The target is a CobQ/CobB/MinD/ParA nucleotide binding domain-containing protein from a Clostridiales bacterium, possibly just one domain of it. The site combines a loop near the N-terminus with nearby helices, strands and connecting loops, and offers both hydrophobic and charged side chains. The binder is a nanobody, numbered sequentially along its chain. All structures and binding outcomes here are computed predictions, and none has been measured experimentally.

Target sequence: MRRRPMLMARIKARGNNKPIRTIGIVGAHQGAGVTFTALMIGMYLSERLGEDTALLECNNHGDFNRIQSAYAWSSEVSGGFSFHQLTCYKEVMPNQYATILNQNYENIILDLGVGHNTNLEEFLRCSIKIIIGGLAPWNQDKLLEFAKEREELYRNRSIIYLLPYNDRSTIKRLRGKLSGHIYGVPYEKEPTMISKKTCKIFNSIFTF

Starting nanobody: EVQLVESGGGLVQAGGSLRLSCVASGITISGSIMAWYRQPPGNERDWVATILGSATRYADSVKGRFTVSRDNAKNTLYLQMNSLEPEDTATYYCWDAEFSIWGQGTLVTVSS

Predicted starting complex, target first:
């Protein structure tokens, strides 16, 4: 089934009149949904907004090989691969990141992986800093512990928490325990076909 | 505490040049993504230029005339503004991505 050709991307002026955005994404625990969420954001920015977007695998989980096999042609694009209008780069090292920064992307998404071994310095340098977690009730405790361990580092920084598959009451309760902007993202079956509700959430984050 | 303090603004004739400085304290700017914005009188704040690592980006309206750079030893971000036009009249702000903080701004007035 084809997407509607009149999505926002066709009416948006494409010029050098706004700053590049770097979007760092980390998971607070295993199974947080970092790569799935990174894909959803990449699809929103590239397909819905029509913005040149790169998605960088800045971890060693190997998930991007699975994505390449499942969704994209095998063709290479400057050391990456195409996934619809999104350019994905596998297992990006610091020197490759520097090279990608010199290309003409409007958005660069860093999938920084899960847990304490993520590149914290690179996360904190990003324009937009997103922490994923809290899918099940026991994972909400892991999210709170993750945030508490980093409380001093996160102080005075704009942190966004995305909680997949969580309802409004859960989000309201967590707002008293986390400092930052907190959003619940509904269940999405496919990262390439995100709901109107998810688009509204991303609009709040990325037109901010 | 993290602070950004701009300086170097003033009155200049069209066609002239100015160099703005943004001195940072409480943060090491060498690895940070930093930017210059400007707010013309009675208007919204517009993006001017960004520096990230060694890469630089510019708004179309200033490309070729303005240059962003940094001096890591002085922890200072610069904006070199050449071929100034009356439309460049604005309060100029520096911004840091890591802390999402702004300086207080420095006024640039370009007379014809």
């Amino acid at each position: 089934m084809r997407r509607r050709p009149m999505l926002m991307a066709r009416i948006k002026a494409r010029g050098n009149n706004k700053p590049i955005r770097t979007i760092g994404i980390v998971g607070a625990h295993q199974g947080a949904g970092v790569t799935f969420t990174a894909l959803m954001i990449g699809m929103y920015l590239s397909e819905r907004l029509g913005e040149d977007t790169a998605l960088l695998e800045c971890n060693n989980h190997g998930d991007f090989n699975r994505i390449q096999s499942a969704y994209a042609w095998s063709s290479e694009v400057s050391g990456g691969f195409s996934f619809h209008q999104l350019t994905c780069y596998k297992e990006v090292m610091p020197n490759q990141y520097a090279t990608i920064l010199n290309q003409n992307y409007e958005n660069i998404i860093l999938d920084l992986g899960v847990g304490h071994n993520t590149n914290l310095e690179e996360f904190l340098r990003c324009s937009i800093k997103i922490i994923i977690g809290g899918l099940a009730p026991w994972n909400q405790d892991k999210l709170l512990e993750f945030a508490k361990e980093r409380e001093e580092l996160y102080r005075n920084r704009s942190i966004i928490y995305l909680l997949p598959y969580n309802d409004r009451s859960t989000i309201k309760r967590l707002r008293g325990k986390l400092s930052g902007h907190i959003y619940g993202v509904p269940y999405e079956k496919e990262p390439t076909m995100i709901s109107k509700k998810t688009c509204k959430i991303f609009n709040s984050i990325f037109t901010f | 505490e993290v602070q950004l303090v701009e300086s170097g603004g003033g009155l200049v004739q069209a066609g002239g040049s100015l160099r703005l400085s943004c001195v940072a304290s409480g943060i090491t700017i060498s690895g940070s993504i930093m930017a210059w914005y400007r707010q013309p009188p009675g208007n919204e704040r517009d993006w001017v230029a960004t520096i990230l690592g060694s890469a630089t980006r510019y708004a179309d309206s200033v490309k070729g005339r303005f240059t962003v750079s940094r001096d890591n030893a002085k922890n200072t971000l610069y904006l070199q503004m050449n071929s100034l036009e009356p439309e460049d009249t604005a309060t100029y702000y520096c911004w840091d991505a890591e802390f999402s903080i702004w300086g207080q701004g420095t006024l640039v007035t370009v007379s014809s």

The first step combines I33V in CDR1 with L52P in CDR2. Binder I33 rests against target T22, and binder L52 against target I20 and L101. The pair is predicted to destabilize the complex greatly, leaving no reliable pose. Both side chains lose reach, and proline may also distort the loop.

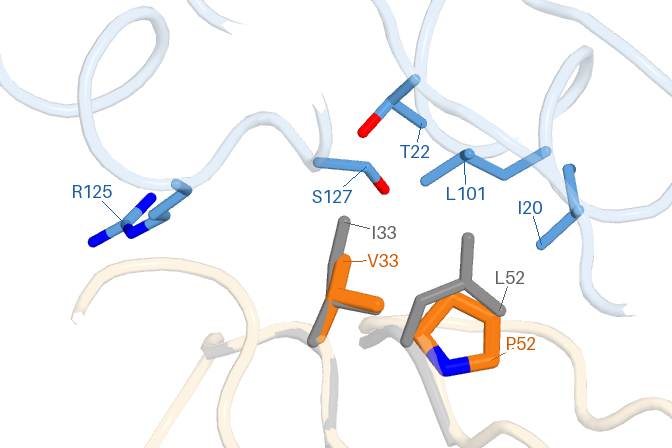
I33V and L52P overlaid on the earlier pose near target I20, T22 and L101, with old side chains gray, new ones orange and target residues blue. The close-ups each come from a single predicted structure, whose polar contacts are dashed; the text follows the consensus of the predictions, so the two can differ.

Back on the starting design, I33V is paired with G31E, at a glycine that grazes target R125. The result is a predicted loss. The binder cannot be placed with confidence, so there is no evidence of a salt bridge from the glutamate to R125.

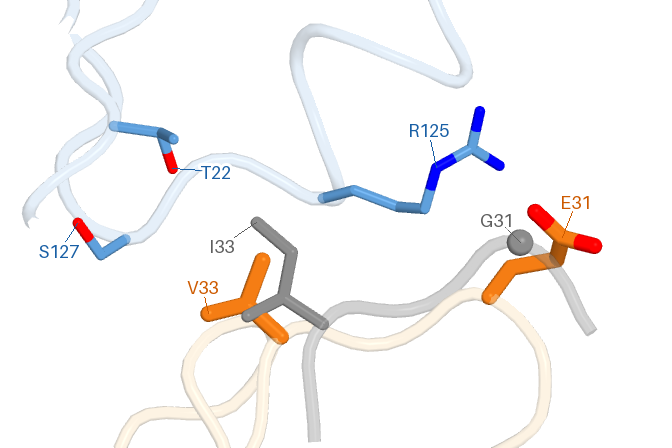
G31E and I33V beside target T22, R125 and S127.

Next, I33R replaces the isoleucine against target T22, and A97S changes a CDR3 alanine that touches target S127 and hydrogen-bonds through its backbone to K129. This is expected to hurt badly, and the pose becomes uncertain. Arginine may be too long and too positive so near target R125.

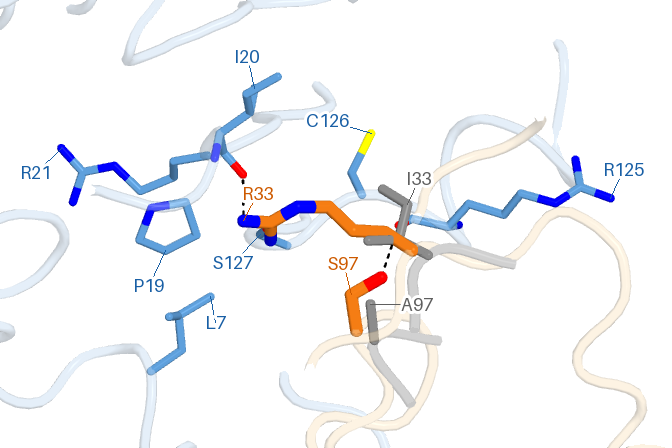
I33R and A97S with target I20, R21, R125 and S127.

T50W and A55S both alter CDR2, where T50 brushes target P19 and I20 and A55 leans on target L101. A large predicted loss follows, with no trustworthy pose. Tryptophan may crowd the target loop, while serine offers L101 a less hydrophobic neighbor.

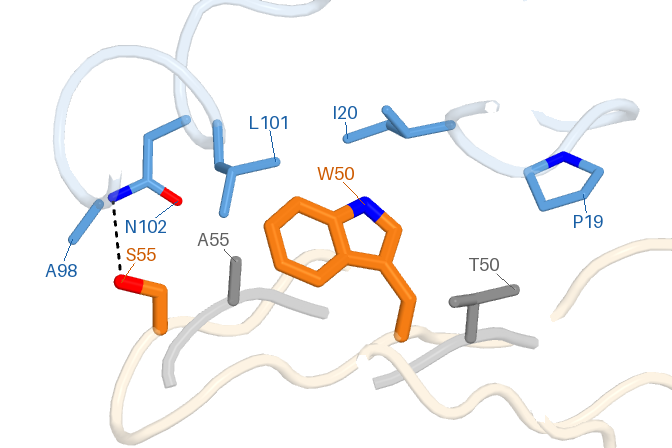
T50W and A55S near target P19, I20 and L101.

R57E and F99D introduce acidic side chains. Binder R57 lies against target I20 and hydrogen-bonds to the backbone of L101, Q103 and Y105, while binder F99 in CDR3 rests on target N156 and R157. The step is predicted to destabilize the complex severely, and no dependable pose emerges. Glutamate cannot donate hydrogen bonds to backbone carbonyls as arginine does, and aspartate gives up the ring's packing surface.

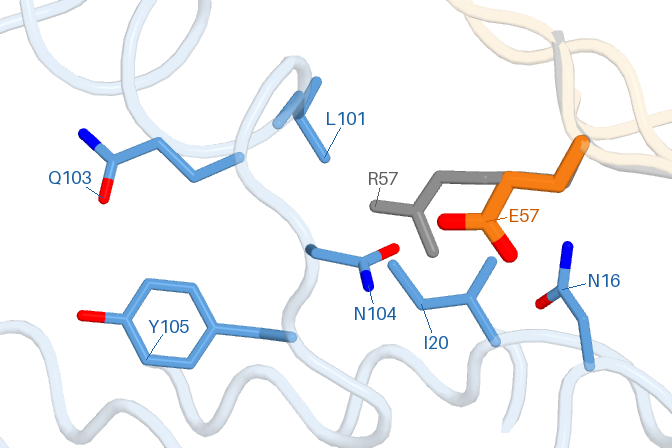
R57E overlaid on the earlier pose, with target I20, L101, Q103 and Y105.

L52F enlarges the leucine against target I20 and L101, and R57S shortens the arginine that bonds to the target backbone. Together they are expected to hurt greatly. Without a credible pose the cause is uncertain, but serine is probably too short to keep those bonds.

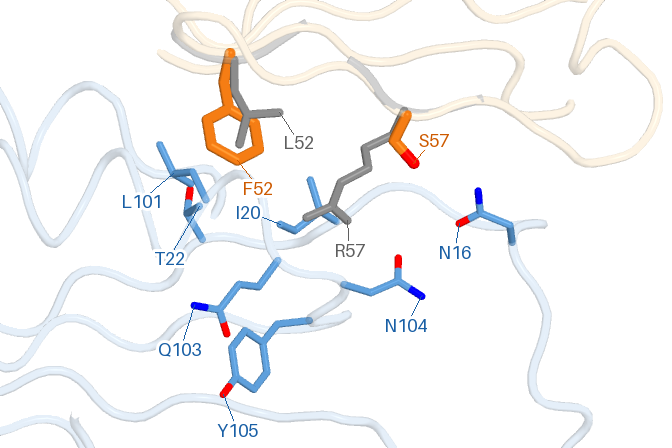
L52F and R57S overlaid on the earlier pose, with target I20, T22, L101 and Y105.

I33K and A55K put lysines at the positions touching target T22 and L101, respectively. The predicted loss is large and the binding mode unresolved. Burying charged groups without acidic partners is a plausible cost.

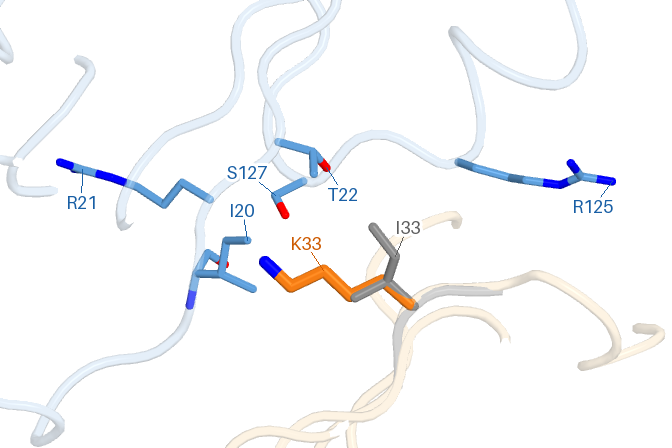
I33K overlaid on the earlier pose, near target I20, T22, R125 and S127.

S30F in CDR1 and G53Y in CDR2 add rings where neither original residue keeps a regular contact with the target. The pair is predicted to stabilize the complex and becomes the best design so far. Y53 hydrogen-bonds to target E122, F30 skims R125, and binder E98 now also lies against R125. Tyrosine's reach to E122 is a likely contributor, though the mutations are not tested separately.

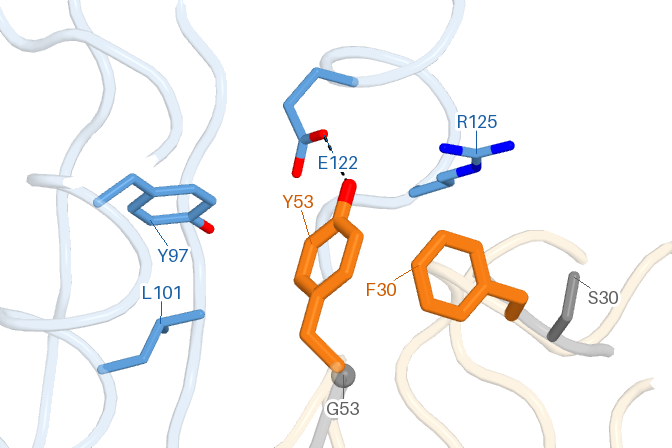
S30F and G53Y with target Y97, L101, E122 and R125.

On this new background come S54R and Y58F in CDR2. S54 makes no consistent target contact, and Y58 only grazes target N16. The outcome is a predicted loss. R54 finds no partner, F58 still grazes N16, and binder Y53 even gains a hydrogen bond to target R125, so the contacts do not explain the result.

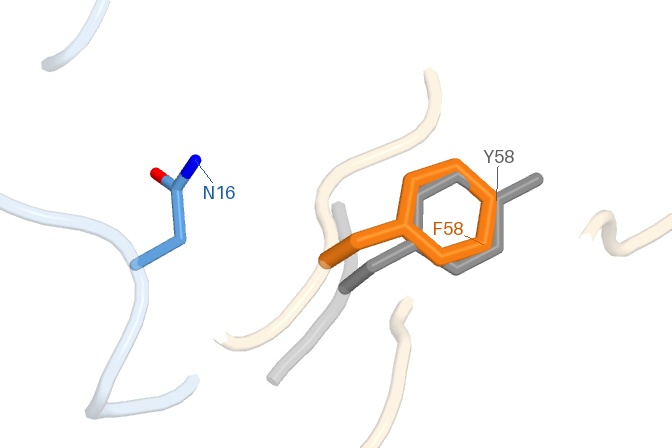
Y58F beside target N16.

R57I and F99Y follow. Binder R57 here touches target I20 and N104 and bonds to the backbone of L101 and Y105, while F99 sits against target N156 and R157. The step is expected to hurt considerably, and no pose is convincing. The added hydroxyl is a modest change, so suspicion falls on isoleucine, whose side chain cannot hydrogen-bond.

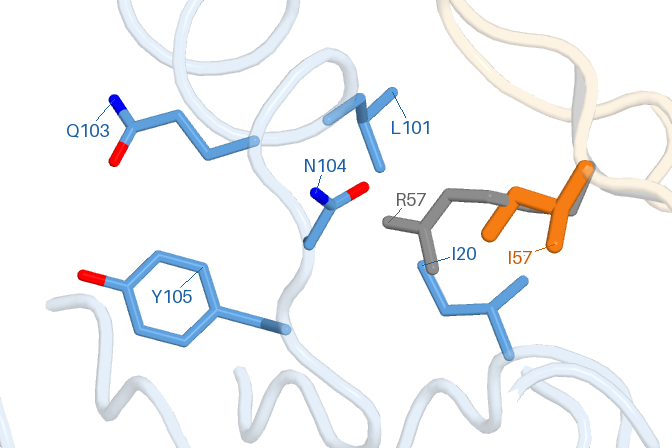
R57I overlaid on the earlier pose, with target I20, L101, N104 and Y105.

Y53G removes the tyrosine bonded to target E122, and R57S replaces the arginine bonded to the L101 and Y105 backbone. This is predicted to destabilize the complex sharply, with no reliable placement. The starting design docks with glycine at 53, which suggests that losing R57 is an important part of the cost.

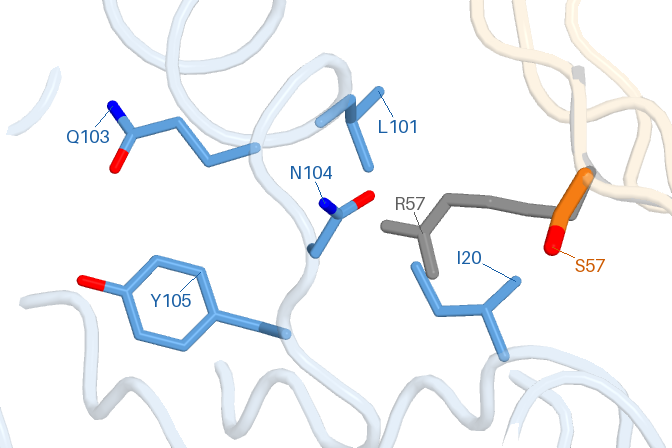
R57S overlaid on the earlier pose, with target I20, L101, N104 and Y105.

F30W and S32F enlarge CDR1 residues that each lightly touch target R125. There is a large predicted loss, and the pose is again in doubt. The added bulk may crowd R125 or reshape the loop.

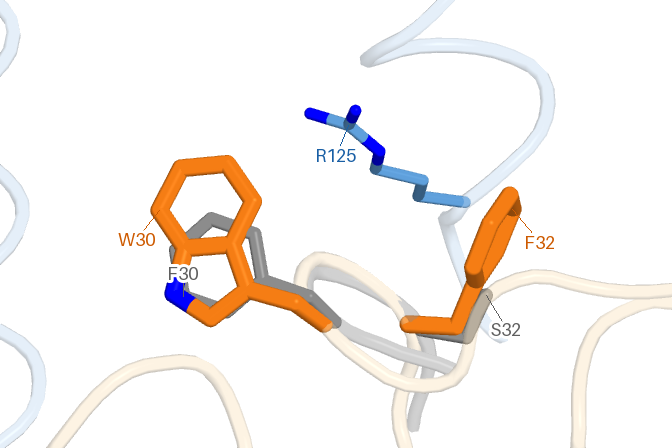
F30W and S32F near target R125.

F30Y adds a hydroxyl to the ring skimming target R125, and I33N makes the residue against target T22 polar. The pair is predicted to stabilize the complex greatly and is carried forward. N33 hydrogen-bonds to target S127 and the I20 backbone, while Y30 remains peripheral. Binder T50 and L52 settle against I20 and Y53 bonds to R125, although R57 loses its bond to L101. Asparagine is the likelier contributor, since its compact, neutral amide can satisfy polar groups that isoleucine and valine cannot, without the length or charge of lysine and arginine.

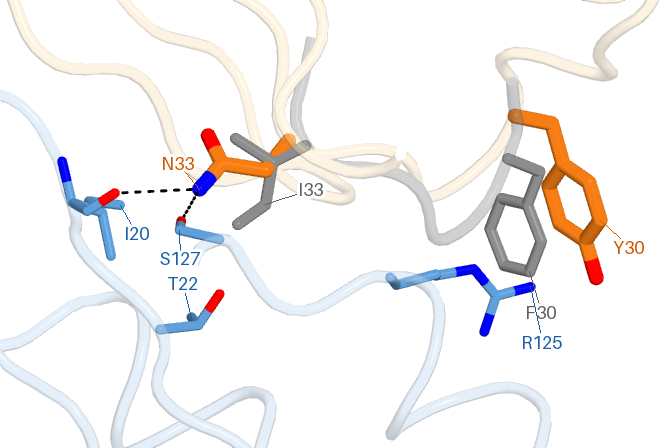
F30Y and I33N with target I20, T22, R125 and S127.

The following step combines L52G, at the leucine against target I20 and L101, with A97D, at the alanine against target S127. It is expected to hurt badly and yields no dependable pose. Glycine probably leaves a hydrophobic gap, and aspartate may bury a charge.

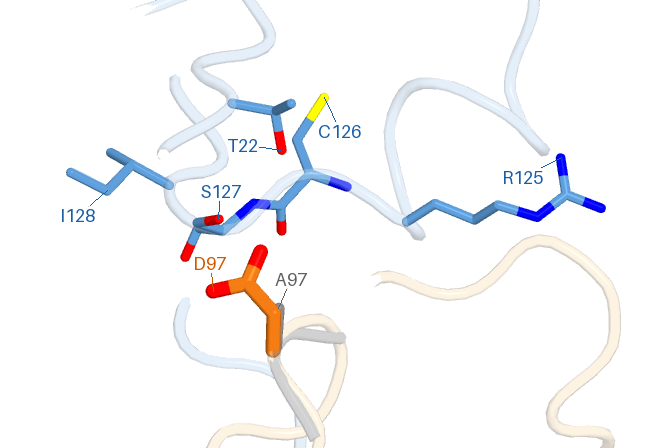
A97D overlaid on the earlier pose, near target T22, R125 and S127.

Y53D and R57S change two well-connected residues. Binder Y53 now lies against target Y97 and L101 and bonds to E122 and R125; binder R57 touches target N16 and I20 and bonds to the backbone of K18, Q103 and Y105. The predicted loss is large. D53 forms a salt bridge with R125, but S57 has no lasting contact. Binder N33 trades its bond to I20 for one to T22, L52 shifts from I20 toward R125, and A97 leaves S127. The salt bridge apparently cannot make up for the lost packing and backbone bonds.

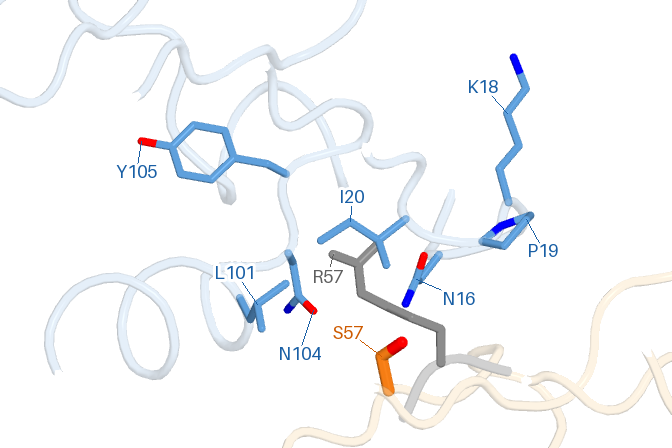
R57S with target N16, K18, I20 and Y105.

A55W enlarges the alanine on target L101, and F99Q replaces the ring on target N156 and R157. They are predicted to destabilize the complex markedly, leaving its arrangement uncertain. Tryptophan may not fit, and glutamine offers less flat surface than phenylalanine.

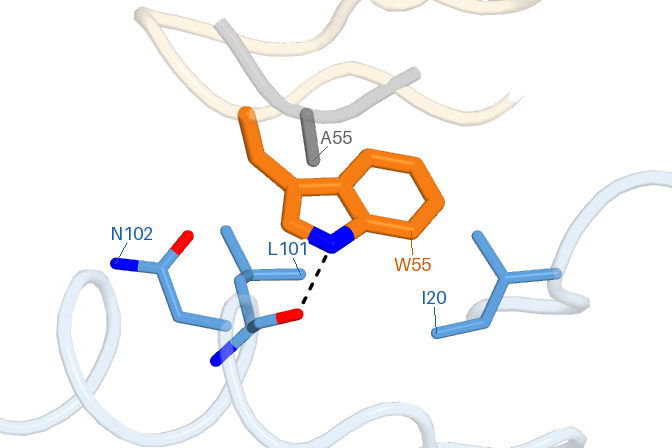
A55W near target I20, L101 and N102.

L52F returns, this time with T56L. Binder L52 contacts target I20 and L101, while neighboring T56 just brushes target N16. This is a predicted gain and becomes the best design so far. F52 keeps both contacts and extends to target T22, L56 has no persistent contact, and binder N33 loses its bond to S127. The ring probably covers the hydrophobic patch more fully, which also points to R57S as the problem in the earlier L52F pairing.

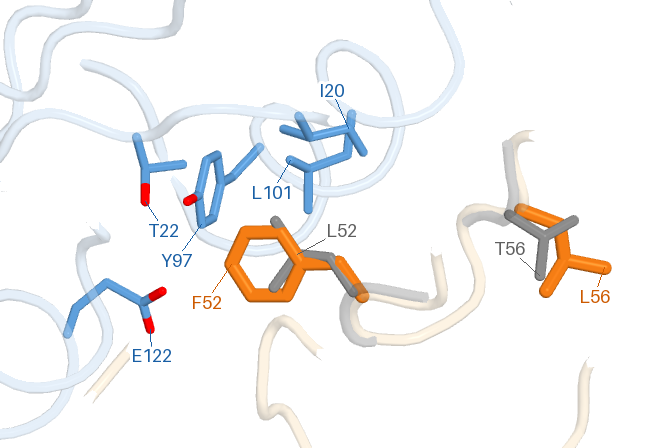
L52F and T56L with target I20, T22, Y97 and L101.

F52K replaces the ring spanning target I20, T22 and L101, and A55N changes the alanine beside L101. The pair is expected to hurt greatly, and no credible pose remains. Both bring polar groups to a patch that seems to prefer hydrocarbon.

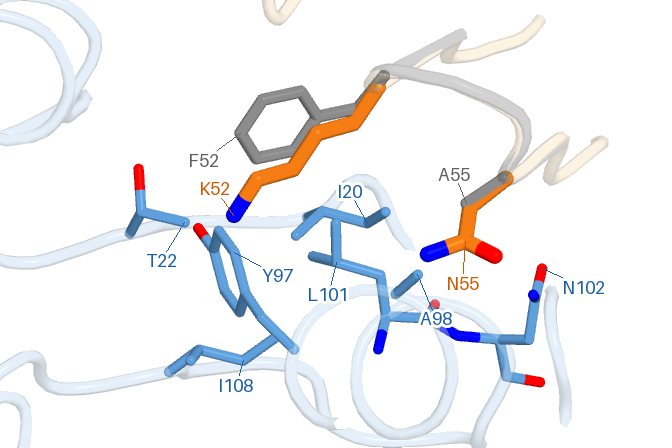
F52K and A55N overlaid on the earlier pose, with target I20, T22 and L101.

The best design overall carries S30Y, I33N, L52F, G53Y and T56L. It has a confidently modelled interface and a large predicted gain over the start.

Final nanobody: EVQLVESGGGLVQAGGSLRLSCVASGITIYGSNMAWYRQPPGNERDWVATIFYSALRYADSVKGRFTVSRDNAKNTLYLQMNSLEPEDTATYYCWDAEFSIWGQGTLVTVSS

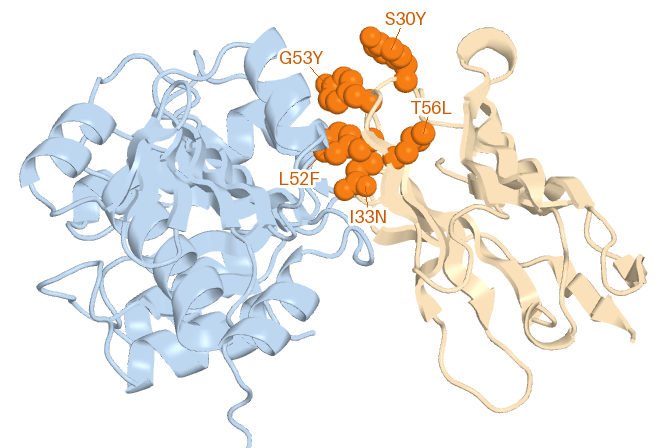
The final complex, with the target pale blue, the binder pale orange and side chains that differ from the start as orange spheres.

Against this target, the predictions favor hydrophobic cover for I20 and L101, bordered by well-placed hydrogen bonds. On the binder, that means phenylalanine at 52, with T50 and a small A55 alongside, and tyrosine at 53 to lie on L101 and bond to target E122 and R125. Position 33 suits a compact, neutral polar residue that reaches the I20 backbone. Position 57 appears to need arginine for the target backbone at K18, Q103 and Y105, since every variant replacing it is a large predicted loss.

The favored design also keeps framework W47 against target N17 to P19, and D60 bonded to N17. In CDR3, it keeps A97 against target S127, E98 salt-bridged to R157, and F99 against N156 and R157. Binder Y30 and L56 have no clear contact role. The predictions argue against charge at 33, 52, 55 or 97, glycine or proline at 52, and large rings at 32, 50 or 55. Because every mutation is tested in a pair, these preferences for individual positions remain inferences.